# Fitting a nanobody to a winged helix-turn-helix domain

The starting design is a 118-residue nanobody, modelled against the helices and neighbouring loops of a winged helix-turn-helix domain-containing protein from Pseudonocardia.

Target: MGESGEQRRALTELLAIVGTSKAGDRLPAERRLAEQLGVSRSAVRHALRELSRHELIATRRQAGSFVTAPGPAAVPGAVTSRA

Starting nanobody: QVQLQESGGGLVQAGGSLRLSCAGSGRTSSILLDAWFRQAPGKEREFVSSISVTFGIPVYRDSVKGRFTIARDNAANAVYLQMNSLKPEDTAVYYCAARIRSTFQYYWGQGTQVTVSS

Folding the sequences together gives this model.
């Protein structure tokens, strides 16, 4: 698959996630997206940068990417199975 | 605020077609994404299709690919869903929705009923 085709496929899938997710939801990790879609990690990074540039997602260093929300996006990584 | 109103629903036989329209008003210049969702009785609302304002890339749930087409008319500030080859399982209330910059949440229309008879 060509690089531009991979970038479009990644962008299309991420737009699907944005459309079905709540504001502030965490996106799948970059590596997982690349694996699921059968595309390069660089194509996924390109798509994430484009969505961030157009305010459809927000990326937080060391925490991942999130669907845009009012104020700082919540980081859902501190979930515990204990109430 | 963004206000949305669907139209074009109705009763149609399986294999038939309908075109849904969604008229928007208010702060429509802040819309990032337009979408259609649907909800059948007793089921959760499910995503049908979306189109990004900036990228113009349509997205569809798998079960409607090749049958439904989403389009945006920027001049009319309207979004359409052309539904072809309709099946009884497409029966639902269809909602248009817009995700906007200021709230980052969907604003919803009131819904329009689509009924597909076998």
């Amino acid at each position: 698959m060509g690089e531009s085709g991979e970038q479009r496929r990644a962008l299309t899938e991420l737009l699907a996630i944005v459309g079905t997710s709540k504001a502030g939801d965490r996106l799948p990790a970059e590596r997982r997206l690349a694996e699921q879609l059968g595309v390069s990690r660089s194509a996924v990074r390109h798509a994430l940068r484009e969505l961030s540039r157009h305010e459809l997602i927000a990326t937080r260093r060391q925490a991942g990417s999130f669907v845009t929300a009012p104020g700082p996006a919540a980081v859902p990584g501190a979930v515990t199975s204990r109430a | 605020q963004v206000q949305l109103q669907e139209s074009g629903g109705g009763l149609v036989q399986a294999g038939g077609s309908l075109r849904l329209s969604c008229a928007g008003s208010g702060r429509t210049s802040s819309i990032l994404l337009d979408a259609w969702f649907r909800q059948a009785p007793g089921k959760e609302r499910e995503f049908v299709s979306s189109i990004s304002v900036t990228f113009g890339i349509p997205v569809y749930r798998d079960s409607v690919k090749g049958r439904f087409t989403i389009a945006r008319d920027n001049a009319a500030n309207a979004v359409y869903l052309q539904m072809n080859s309709l099946k009884p399982e497409d029966t639902a209330v269809y909602y248009c929705a817009a995700r906007i910059r200021s709230t980052f949440q969907y604003y919803w229309g009131q819904g329009t009923q689509v009924t597909v008879s076998s």

Residues are numbered sequentially along each chain, without an antibody numbering scheme. All structures and binding outcomes here are computed, and none has been checked by experiment.

The nanobody's CDR2 lies on the helices, with Ser52, Phe55, Ile57 and Val59 surrounding target Leu15, and Thr54 against target His54. Framework Phe47 covers target Gly19 and Thr20, while CDR1's Leu32 meets target Leu56. In CDR3, Arg99 and Tyr106 hydrogen-bond to the target backbone, Arg101 forms a salt bridge with target Glu55, and Phe104 rests on a target loop.

Each mutant is built from and compared with the reference, the best design so far.

## CDR3 and the target's loops

T103E is predicted to bind more weakly. The nanobody's Thr103 only grazes target Pro70, and with glutamate the complex has no reliable pose. So faint an original contact does not explain the loss.

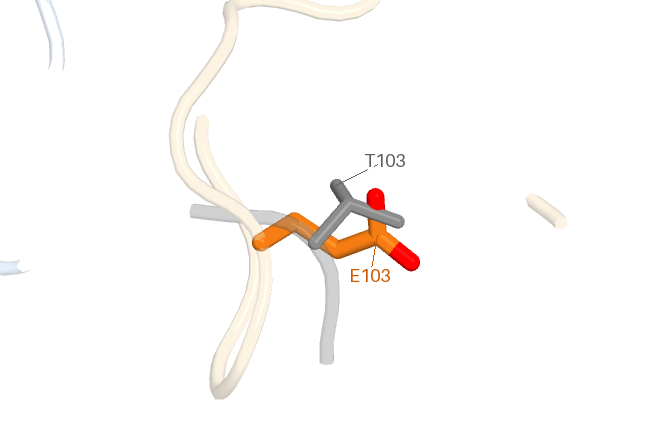
T103E overlaid on the reference pose, with the old side chain gray and the new one orange; target residues, blue in these close-ups, are too distant to appear here. These views use one predicted model apiece and draw its polar contacts as dashes; only those that persist from model to model count as bonds in the text.

For F104G, the predicted effect is positive, and this mutant becomes the reference. Phe104 lies against target Thr68, Ala69 and Pro70, whereas glycine just brushes Ala23 and Thr68, and the pose shifts. Losing the ring and gaining backbone flexibility may let CDR3 settle more comfortably.

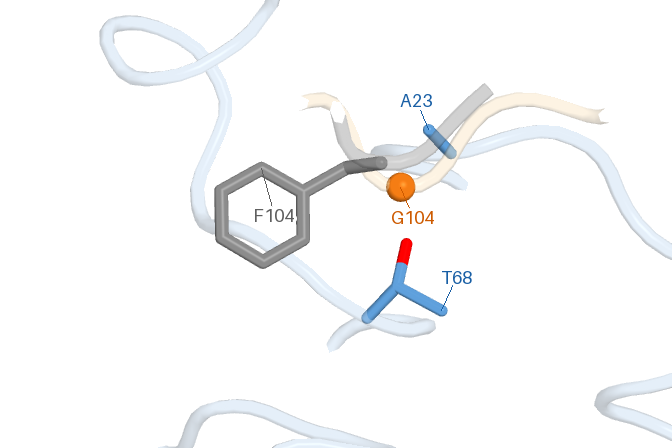
F104G near target Ala23 and Thr68, with the old binder overlaid on the new pose.

Q105K is predicted to be very harmful. Gln105 has only glancing contact with target Ala23, Ala74 and Val79, yet the lysine mutant finds no dependable pose. A long, positive side chain may be unwelcome here, though those contacts do not show why.

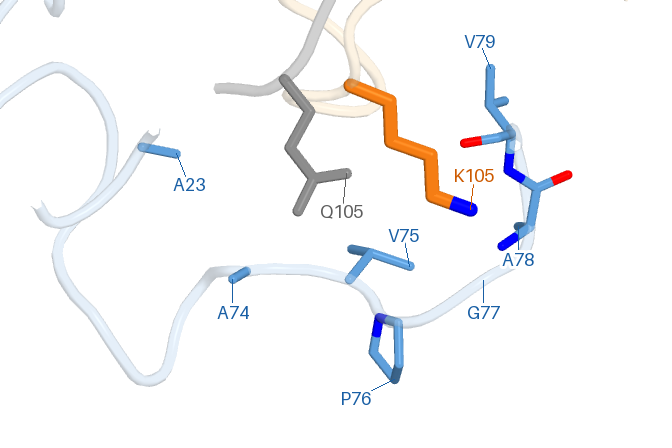
Q105K overlaid on the reference pose, near target Ala23 and the stretch from Ala74 to Val79.

R101N has a strongly negative predicted effect. Arg101 both rests against target Glu55 and pairs with its charge, and no convincing pose remains with asparagine. The shorter, neutral side chain probably cannot replace that reach or attraction.

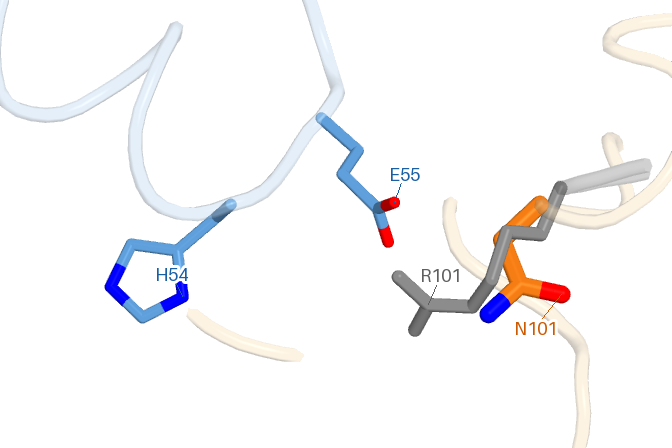
R101N overlaid on the reference pose, beside target His54 and Glu55.

## CDR1 and CDR3 around target Gly19 and Leu56

Together, L32P, R99T and Y106R are predicted to bind far more weakly. In the reference, Leu32 lies against target Glu55 and Leu56, Arg99 bonds to the backbone of Val18 and Ser21 and touches Thr68, and Tyr106 covers and hydrogen-bonds to Gly19. The mutant has no reliable pose, and with three contact sites altered, no one mutation can be blamed.

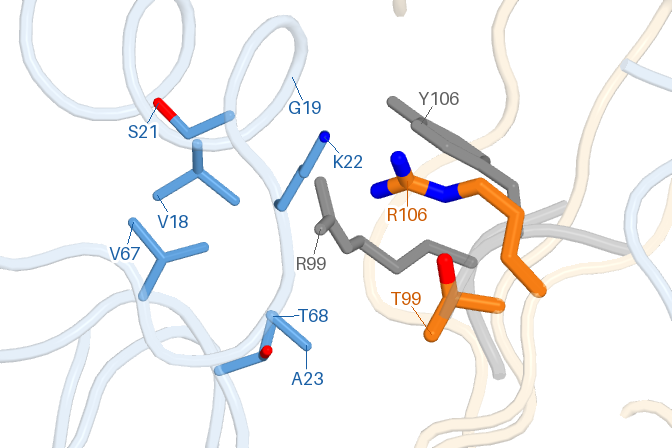
R99T and Y106R from the triple mutant, overlaid on the reference pose near target Val18, Gly19, Ser21 and Thr68.

Y106H alone is predicted to be very harmful. Tyrosine's backbone hydrogen bond and close fit at target Gly19 give way to an uncertain pose. Glycine leaves the helix backbone exposed, and the smaller histidine may be unable to cover it and reach a bonding partner at once.

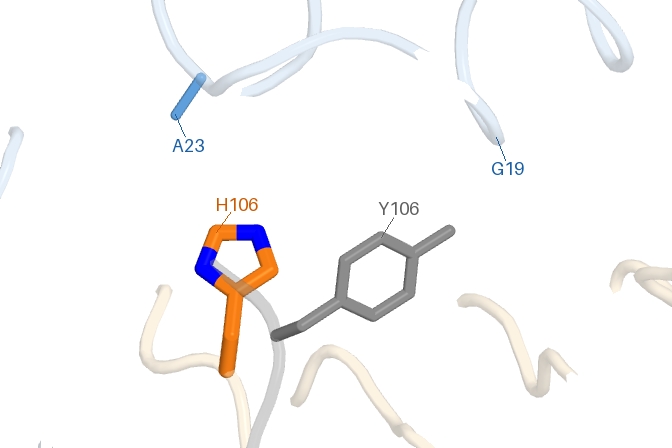
Y106H overlaid on the reference pose, near target Gly19 and Ala23.

With R101D, the predicted effect is strongly negative. Arginine's contact and salt bridge with target Glu55 disappear along with any trustworthy pose. Aspartate is as short as asparagine and also brings a negative charge toward a glutamate, so both substitutions suggest a need for length or positive charge.

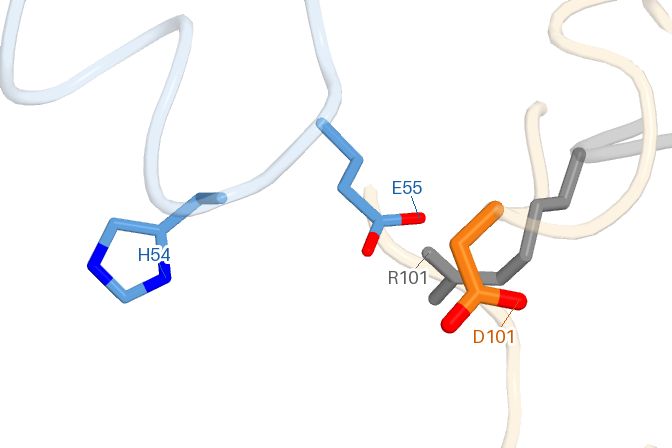
R101D beside target His54 and Glu55.

The combination of L32N, R99K and T103E is predicted to bind more tightly and becomes the reference. Asn32 keeps leucine's contact with target Leu56 but not Glu55. Lys99 retains the backbone bonds to Val18 and Ser21 while letting go of Thr68. Position 103 trades contact with target Val75 for a light touch on Thr68 and Pro70.

Elsewhere, the nanobody's Gly104 gains a backbone-to-backbone hydrogen bond with target Thr68, Phe55 leaves target Leu56, and Arg101 loses its salt bridge, which is evidently dispensable here. The gain belongs to the three mutations jointly, even though T103E alone is unfavorable in the starting design.

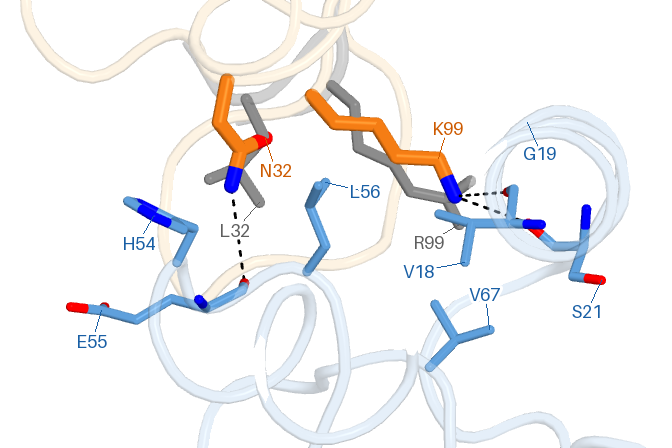
R99K and L32N from the triple mutant, near target Val18, Ser21, His54 and Leu56.

L33Y is predicted to bind much more weakly. The nanobody's Leu33 sits just within reach of target Val18, Gly19 and Leu56, and tyrosine leaves the pose unresolved. The space may be too tight for a rigid aromatic ring.

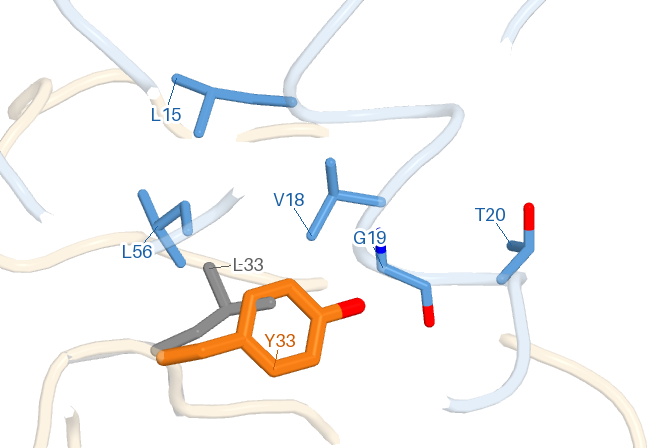
L33Y overlaid on the reference pose, near target Val18, Gly19 and Leu56.

## The CDR3 loop and its neighbours, from target Ala23 to Glu55

Q105D is predicted to be helpful and is carried forward in the new reference. Glutamine only skims target Ala23 and Pro70, while aspartate sits against Ala23 and hydrogen-bonds to its backbone. A short carboxylate is well suited to accepting a bond from a loop's exposed amide. Target Lys22 next door might also favor aspartate over lysine, although no salt bridge appears.

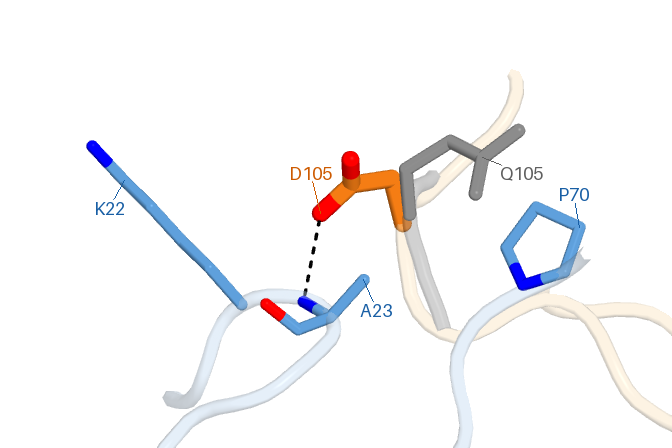
Q105D near target Lys22, Ala23 and Pro70.

Restoring threonine with E103T has a strongly negative predicted effect. Glu103 makes only marginal contact with target Thr68 and Pro70, yet without it there is no dependable pose. Glutamate therefore matters in this background, the opposite of its effect in the starting design. The contacts do not explain the reversal.

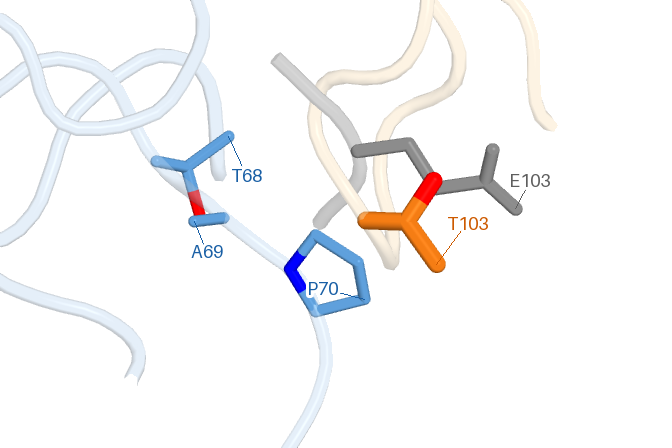
E103T overlaid on the reference pose, near target Thr68, Ala69 and Pro70.

N32I, T54V and D105G together are predicted to be very harmful. In the current reference, Asn32 hydrogen-bonds to the backbone of target His54; isoleucine keeps only the contact with Leu56. Val54 touches His54 as threonine does, but Gly105 gives up the bond to Ala23. The nanobody's Lys99 also loses both backbone bonds, and Ser102 exchanges its backbone-to-backbone bond with target Glu55 for a different hydrogen bond to that residue. The thinner polar network is a likely cause, though the mutations cannot be separated.

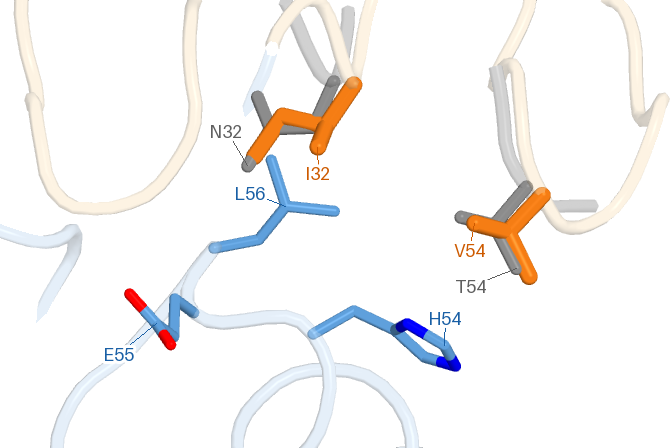
N32I and T54V from the triple mutant, near target His54, Glu55 and Leu56.

I100V is predicted to be harmless, with no real gain, so the reference stays. Neither side chain has a lasting contact with the target. The bond between nanobody Gly104 and target Thr68 drops out, which suggests it is not essential.

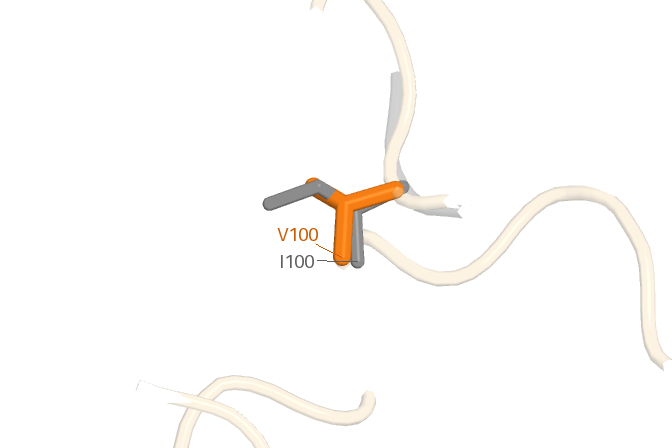
I100V, with no target residue near enough to be drawn.

D105M is predicted to bind far more weakly. Methionine cannot reproduce aspartate's hydrogen bond to target Ala23, and merely brushes Ala23 and Pro70. Lys99 loses its bond to target Ser21, and Ser102 makes the same exchange at Glu55. Asp105 may thus help position the rest of CDR3.

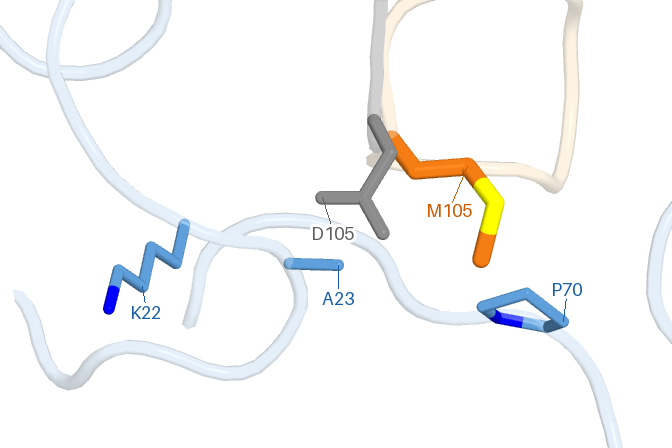
D105M near target Lys22, Ala23 and Pro70.

For D105Y, the predicted effect is negative, though less so than with methionine. The ring lies against target Ala23 and Pro70, but the Ala23 hydrogen bond goes, with the same changes at nanobody Lys99 and Ser102. Extra surface contact seems to compensate only partly.

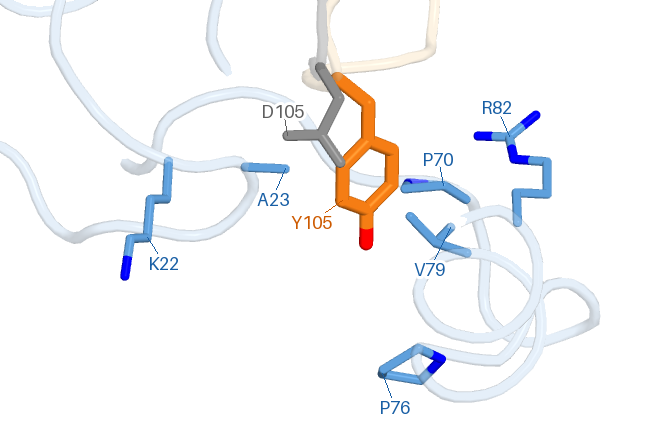
D105Y near target Ala23, Pro70, Pro76 and Val79.

## Around target His54, Val18 and Ser21

T54D leaves predicted binding about the same and is not kept. Like the nanobody's Thr54, aspartate rests on target His54, and it adds a hydrogen bond to it. The cost of drawing a charged group out of water may cancel that benefit.

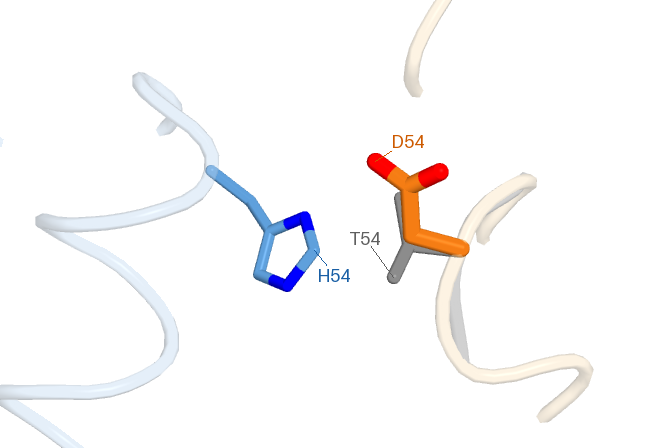
T54D beside target His54.

N32F is predicted to bind more weakly. Phenylalanine preserves the contact with target Leu56 but cannot make asparagine's hydrogen bond to the His54 backbone. As isoleucine also hints, a hydrophobic neighbour does not necessarily call for a hydrophobic side chain.

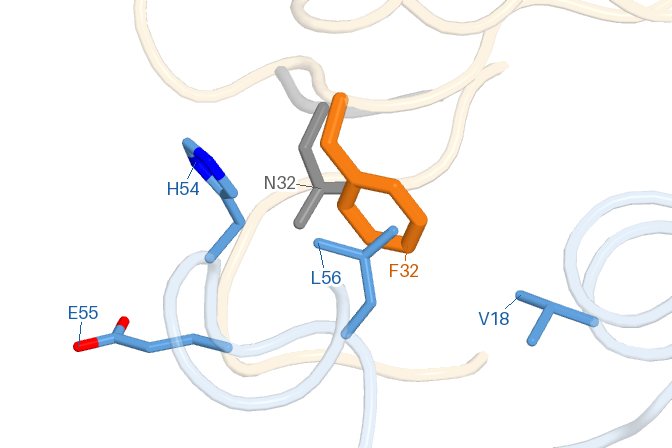
N32F near target Val18, His54, Glu55 and Leu56.

Returning to arginine with K99R is predicted to be very harmful. Both side chains bond to the backbone of target Val18 and Ser21, but the pose moves. Asp105 loses its bond and contact with target Ala23, Tyr106 no longer lies flush on Gly19, and Ser102 gains a hydrogen bond to Glu55. In this background, the broader arginine tip apparently makes its own bonds at its neighbours' expense.

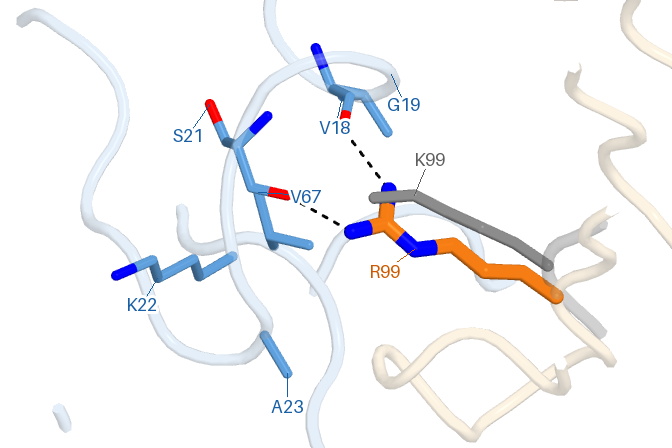
K99R near target Val18, Gly19, Ser21 and Ala23.

## The resulting complex

The best design carries L32N, R99K, T103E, F104G and Q105D. It is predicted to bind far more tightly than the starting nanobody, with moderate confidence in the modelled interface.

Final nanobody: QVQLQESGGGLVQAGGSLRLSCAGSGRTSSINLDAWFRQAPGKEREFVSSISVTFGIPVYRDSVKGRFTIARDNAANAVYLQMNSLKPEDTAVYYCAAKIRSEGDYYWGQGTQVTVSS

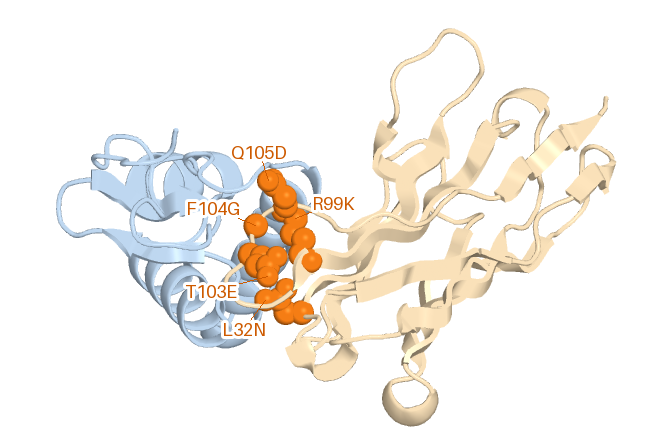
The whole final complex, with the target pale blue, the nanobody pale orange and side chains that differ from the start as orange spheres.

## What this target wants from a binder

The predictions favor a hydrophobic patch supported by well-placed hydrogen bonds to the target backbone. Binder Phe55, Ile57 and Val59 cover the helices around target Leu11, Leu15, Ala16 and Leu51, while Phe47 covers Gly19 and Thr20. These binder residues are never mutated, so their role is inferred from the pose alone.

For the backbone bonds, the models prefer binder Asn32 at target His54, Lys99 at Val18 and Ser21, Asp105 at Ala23, and Tyr106 at Gly19. They also favor a long, positive Arg101 against target Glu55, even without a salt bridge, and glycine over phenylalanine at 104. Glu103 is favored only in the later background. Binder position 100 tolerates valine, and position 54 tolerates aspartate.

The predictions argue against aromatic bulk at binder positions 32 and 33, short side chains at 101, histidine at 106, and lysine or large hydrophobic residues at 105. Once the surrounding bonds are in place, even arginine for lysine at 99 is disfavored, so each mutation is best judged by what happens to its neighbours' contacts as well as its own.